# Mutating a minibinder against a Pectobacterium 2OG-Fe dioxygenase family protein

The target is a 2OG-Fe dioxygenase family protein from Pectobacterium, or possibly one domain of it.

Target sequence: MHDFKNSPLYQYSDTIPMEVGIHFIRMKATFGSPSISVPNRLHKDGEPCTWIHLVNRDGVSGGENIITDNTQVNVLCNQIMFKPLDSIDIVDDLVWHQVKPIHVEEQGKVGYRDVILIDFTPMVAIPNSPE

Starting binder: MAERRRDEEGFQREMAEIARLLLAGRISEEEFDRKVDEIIRRYKDVDFPSPEVIAAALRRLARLRRLYR

Predicted starting complex, target first:
Amino acid sequence: MHDFKNSPLYQYSDTIPMEVGIHFIRMKATFGSPSISVPNRLHKDGEPCTWIHLVNRDGVSGGENIITDNTQVNVLCNQIMFKPLDSIDIVDDLVWHQVKPIHVEEQGKVGYRDVILIDFTPMVAIPNSPE
Amino acid sequence: MAERRRDEEGFQREMAEIARLLLAGRISEEEFDRKVDEIIRRYKDVDFPSPEVIAAALRRLARLRRLYR
Repeated sequence: MHDFKNSPLYQYSDTIPMEVGIHFIRMKATFGSPSISVPNRLHKDGEPCTWIHLVNRDGVSGGENIITDNTQVNVLCNQIMFKPLDSIDIVDDLVWHQVKPIHVEEQGKVGYRDVILIDFTPMVAIPNSPE
Repeated sequence: MAERRRDEEGFQREMAEIARLLLAGRISEEEFDRKVDEIIRRYKDVDFPSPEVIAAALRRLARLRRLYR
């Protein structure tokens, strides 16, 4: 169970408008051809908060979620999501993250790792929008 | 195919819209479930991951946000 207390969502009231994005990501691998998340390095997405949920994991190894603090030296998370609804939250200002490649270990097989990304952007931080 | 990408984007926008309503407390979980069913029917020709996992994740988040207010 992740610690949701550090999420921006914990700090907002129900009157704060939220921009919500939902993205499906499928990683596909075959024997000898691992699937690589882009970017395949520690990075920041530019979204204030992202909550990633596993949808499906079939026939693959790897896919570690690596999360570090802003020094990129202290590893805060090194976990594989195995079950549907296993989840990781990312506060973009506080961490760097990546997903390591997935691999198929059996010749002639195809493997998948499917996730849903839920992005949250609070709108209160720009009270005098020129709109 | 361009049509398939457009329909996927439409699905994502509609799910995001009802997600905002649920998180703001403007709709109940029962009304959210009905809206999810409507969206799935509208986009039944798009091959995408289980929308039930999306709905479960959003309900989980809404419950956690209520606990911390």

All structures and binding effects described here are computed, not measured.

## R to K at position 20

Problem: The starting binder is the first template. Its R20, in helix 1, rests against target V20. What does K do here?

Solution: Predicted binding is essentially unchanged. K20 only grazes the valine, suggesting that this contact contributes little. The template stays.

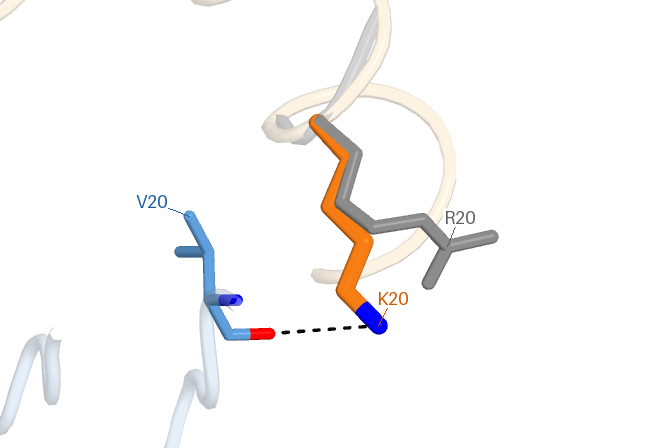
R to K at position 20 is overlaid near target V20, with the old side chain gray, the new one orange and the target blue. Dashes in these pictures mark polar contacts in a single prediction; the discussion ignores those that don't recur across predictions.

## Q to K at position 12, P to A at 49, Y to N at 68

Problem: Binder Q12 touches target I22, loop residue P49 brushes target V55, and Y68 in helix 3 meets target Y10. How does the triple variant fare?

Solution: The modelled interface holds steady, so the template stays. K12 shifts to target F24, and A49 makes only faint contacts. N68 keeps Y10 and hydrogen-bonds to the target's L9 backbone, perhaps offsetting the lost ring.

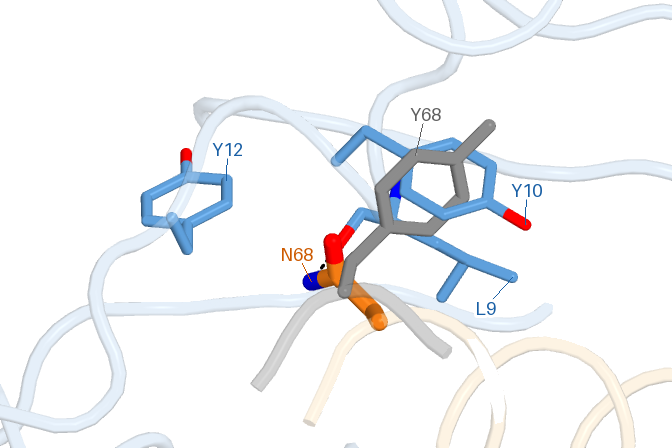
Y to N at position 68 is overlaid near target L9, Y10 and Y12.

## Q to N at position 12

Problem: Binder Q12 lies against target I22. Does a shorter amide matter?

Solution: Predicted binding hardly moves, and the mutation is dropped. N12 skims target I22, H23 and F24, while binder D47 gains a salt bridge to target R26, which may compensate.

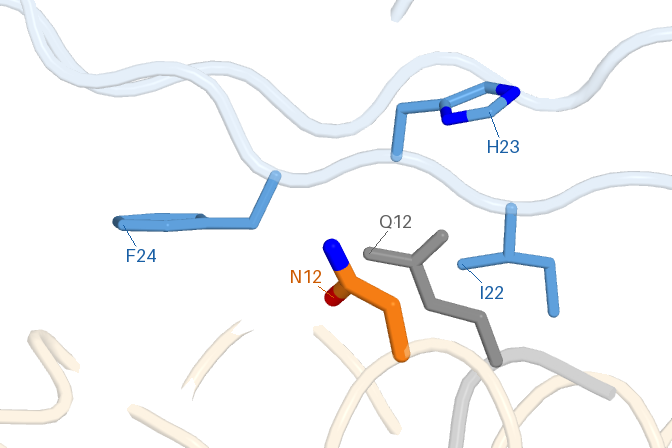
Q to N at position 12 appears with target I22, H23 and F24.

## M to R at position 15

Problem: Binder M15, in helix 1, lightly touches target I22. What follows from adding a charge?

Solution: The variant is less likely to bind, by the model, and is discarded. No reliable pose emerges, possibly because arginine suits this hydrophobic neighbor poorly.

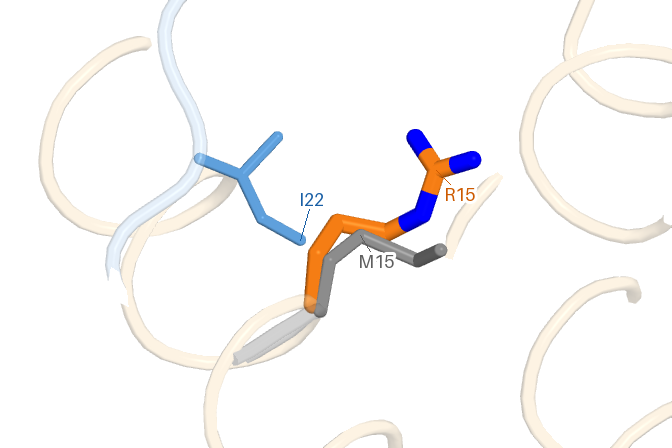
M to R at position 15 is laid onto the template's pose near target I22.

## E to P at position 8, A to R at 19, R to Y at 60

Problem: Binder E8 and A19 have no lasting target contacts. R60, in helix 3, lies on target W51 and L85 and hydrogen-bonds to the L85 backbone. What do these mutations do together?

Solution: Predicted binding is reduced, and the template stays. The pose is uncertain. Proline may disturb helix 1, or R60 may be missed, but the effects cannot be separated.

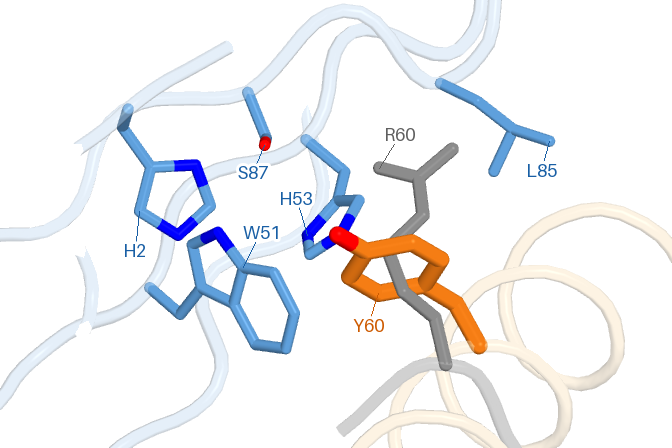
R to Y at position 60 is laid onto the template's pose near target W51, H53 and L85.

## A to T at position 24

Problem: Binder A24, in helix 1, makes no steady contact with the target. Does threonine make a difference?

Solution: The model finds about the same likelihood of binding. T24 also stays out of contact, which probably explains this. The template is kept.

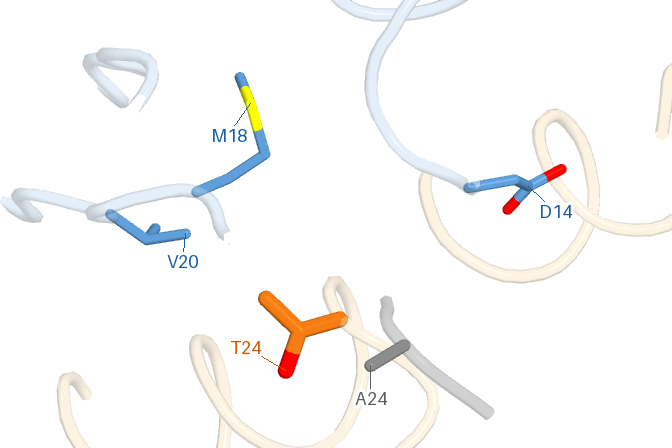
A to T at position 24 appears with target D14, M18 and V20.

## A to Q at position 19, L to R at 61, Y to V at 68

Problem: Binder A19 has no regular partner, L61 in helix 3 nestles against target L9, W51 and F120, and Y68 meets target Y10. How does the complex respond?

Solution: The mutations are predicted to destabilize it and are dropped. The binder finds no dependable placement. Burying R61 among hydrophobic groups is a plausible cause, though it is not tested alone.

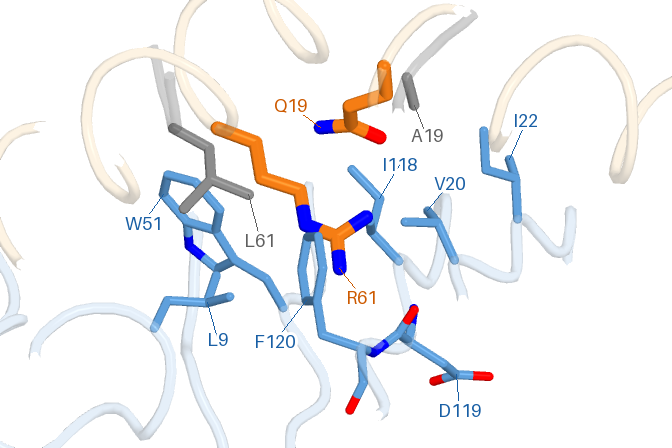
L to R at position 61 and A to Q at 19 are laid onto the template's pose near target V20, W51 and F120.

## P to D at position 49, R to T at 60, R to K at 65

Problem: Binder P49 brushes target V55. R60 touches target W51 and L85, and R60 and R65 hydrogen-bond to the target backbone at L85 and S13, respectively. What is the combined effect?

Solution: Predicted binding is reduced, leaving the template in place. No pose is trustworthy. Threonine may be too short to replace R60, but the other mutations could also be responsible.

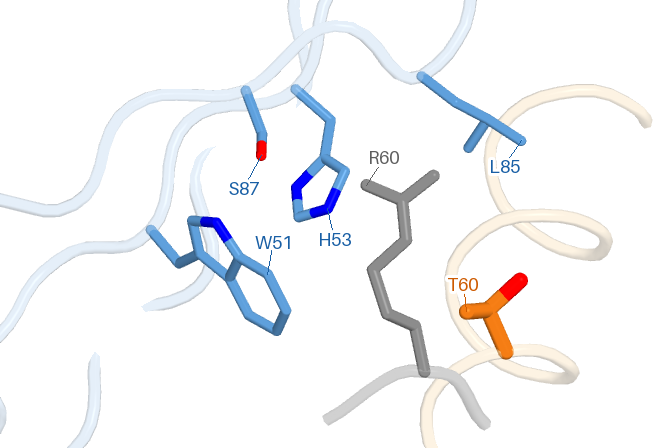
R to T at position 60 is laid onto the template's pose near target W51, H53 and L85.

## Q to E at position 12

Problem: Binder Q12 contacts target I22. What happens when its amide becomes a carboxylate?

Solution: Predicted binding is greatly improved, and this variant becomes the template. E12 keeps I22, adds target H23 and hydrogen-bonds to the target's F24 backbone. A carboxylate probably accepts this bond better than the amides of Q or N, while the K side chain cannot accept it.

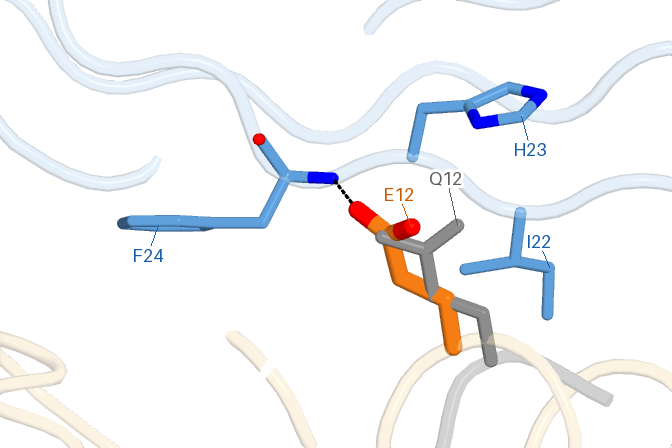
Q to E at position 12 appears with target I22, H23 and F24.

## V to L at position 53

Problem: In the current template, V53 of helix 3 sits against target V55, P84 and L85. How does a longer side chain fare?

Solution: The modelled interface deteriorates, so valine stays. L53 loses L85, and binder R60 loses target H53. The extra length may shift the helix.

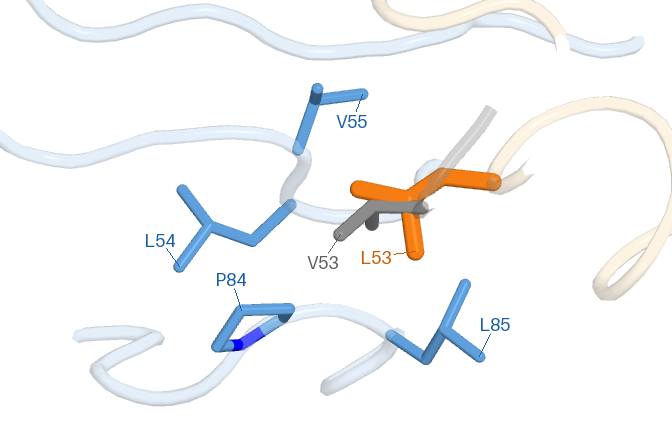
V to L at position 53 appears with target V55, P84 and L85.

## I to L at position 54, A to G at 57, R to E at 60

Problem: In helix 3, binder I54 touches target F24, V55 and I116, and A57 touches target H53. R60 contacts target M1, W51, H53 and L85, hydrogen-bonding to the last two. What do three mutations here do?

Solution: They are predicted to destabilize the complex severely and are discarded. No convincing pose remains. Altered packing, a helix-loosening glycine and charge reversal could each contribute.

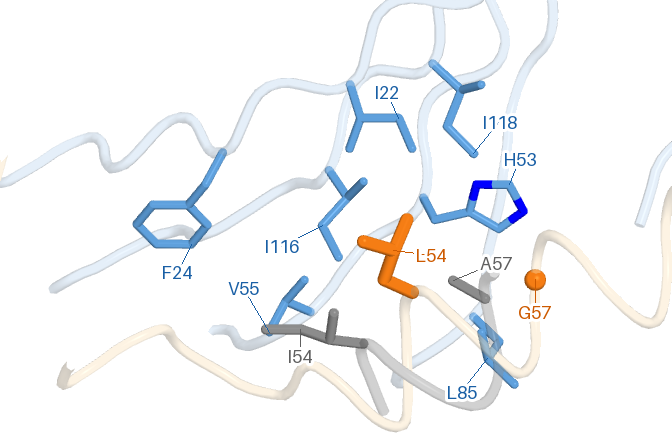
I to L at position 54 and A to G at 57 appear with target F24, H53, V55 and I116.

## R to N at position 20, I to L at 54, A to F at 56

Problem: Binder R20 now forms a salt bridge with target E19 and hydrogen-bonds to the target's V20 backbone. I54 touches target F24, V55 and I116, and A56 meets target L85. How does this variant compare?

Solution: It is less likely to bind, by the model, and the template stays. N20 keeps the hydrogen bond but loses the salt bridge, L54 trades target V55 for I22, and F56 still meets L85. Either loss might matter.

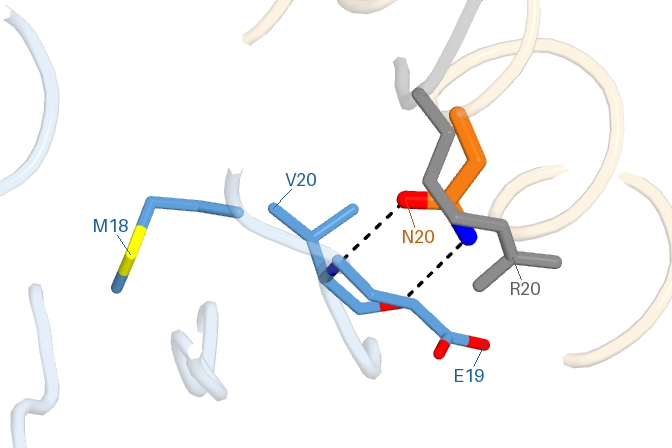
R to N at position 20 appears with target M18, E19 and V20.

## L to H at position 61

Problem: Binder L61 now leans on target I118 and F120. What does a polar ring do here?

Solution: Predicted binding is sharply reduced, so leucine stays. H61 touches target W51, H53 and F120 without hydrogen-bonding, and binder R60 loses W51 and H53. In this template, histidine may crowd R60 while leaving its own polar atoms unpaired.

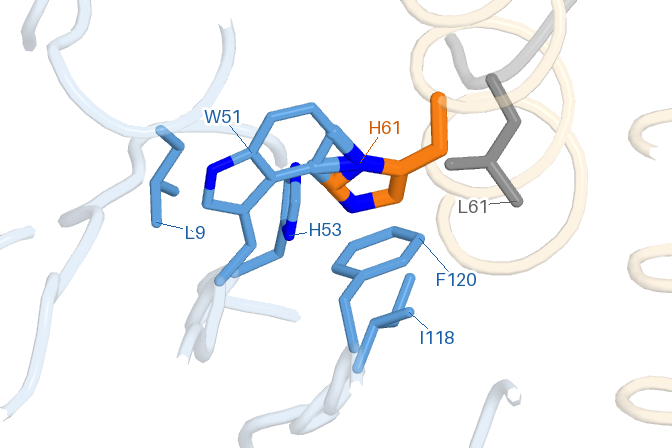
L to H at position 61 appears with target W51, H53, I118 and F120.

## P to M at position 49

Problem: Binder P49, in the loop before helix 3, now contacts target F24, N56 and D114. What does a long, flexible side chain change?

Solution: The modelled interface improves, making this the template. M49 spreads across target F24, I25, R26, V55 and D114. This broader packing apparently outweighs the loss of binder E12's backbone hydrogen bond.

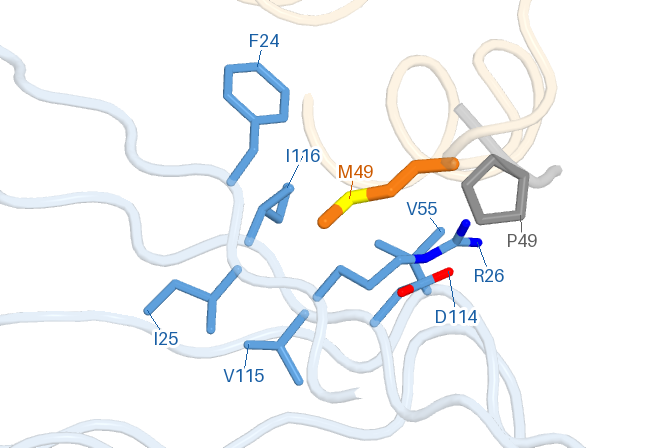
P to M at position 49 appears with target F24, I25, R26, V55 and D114.

## A to I at position 57

Problem: Binder A57 faces target H53. What is the effect of added bulk?

Solution: The variant is far less likely to bind, by the model, and is dropped. I57 adds target L85 and I116, but binder F48, M49 and V53 each lose a partner. The larger side chain may wedge the surfaces apart.

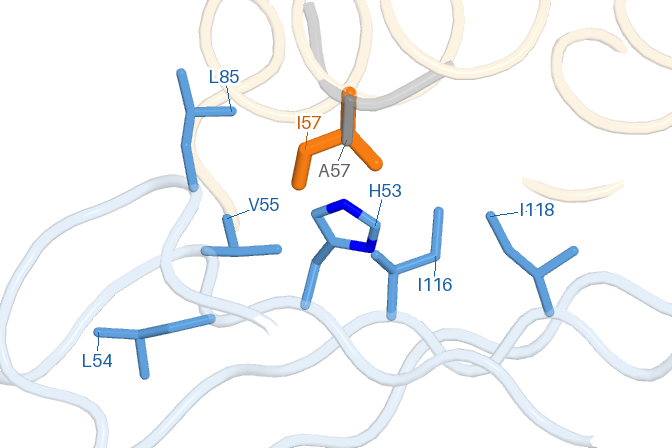
A to I at position 57 appears with target H53, L85 and I116.

## I to V at position 54

Problem: Binder I54 fits against target F24, V55 and I116. Does one carbon fewer matter?

Solution: Predicted binding is greatly reduced, so isoleucine stays. V54 keeps all three partners, while binder L23 loses target V20 and M49 loses target R26. Looser filling is possible, but the contacts do not explain so large a drop.

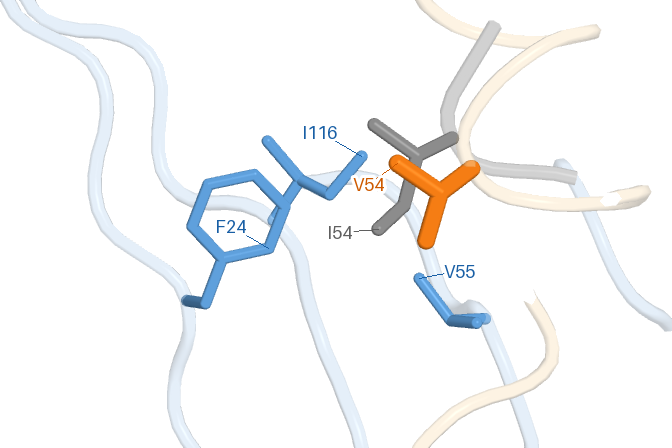
I to V at position 54 appears with target F24, V55 and I116.

## F to V at position 48, S to N at 50, L to H at 61

Problem: In the binder's loop, F48 touches target F24 and S50 grazes target V55. L61 contacts target W51, I118 and F120. What do these mutations do together?

Solution: They are predicted to stabilize the complex, and all are kept. V48 and N50 make only slight contacts, while binder D47 gains a salt bridge to target R26. H61 touches target F4, W51, H53 and F120 and, unlike before, hydrogen-bonds to H53. The altered loop, including M49, may let histidine settle differently, but no single mutation can be credited.

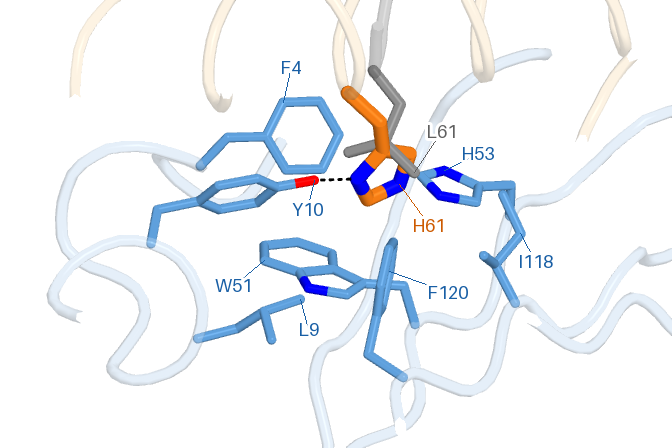
L to H at position 61 appears with target F4, W51, H53 and F120.

## What the target wants from a binder

The best design carries E12, V48, M49, N50 and H61. Its modelled interface is confident, and predicted binding is greatly improved over the start.

Final binder: MAERRRDEEGFEREMAEIARLLLAGRISEEEFDRKVDEIIRRYKDVDVMNPEVIAAALRRHARLRRLYR

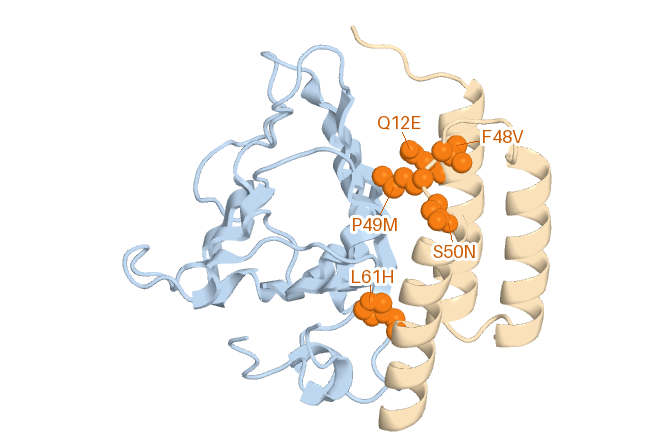
The whole final complex shows the target in pale blue, the binder in pale orange and the mutated side chains as orange spheres.

The predictions favor a closely fitted helix 3, with binder V53 on target V55, P84 and L85, I54 on target F24, V55 and I116, and a small A57 against target H53. They also favor a long, nonpolar M49 across target F24 to R26, and E12 beside F24, although its hydrogen bond does not persist.

Binder position 61, near target W51 and F120, takes leucine, with histidine favored only alongside the loop mutations. Keeping R60 looks prudent, since every variant replacing it loses predicted binding, though always with other mutations present. Binder positions 24 and 68 appear more tolerant.

The model argues against arginine at binder position 15, extra bulk at 53 or 57, and a shorter side chain at 54.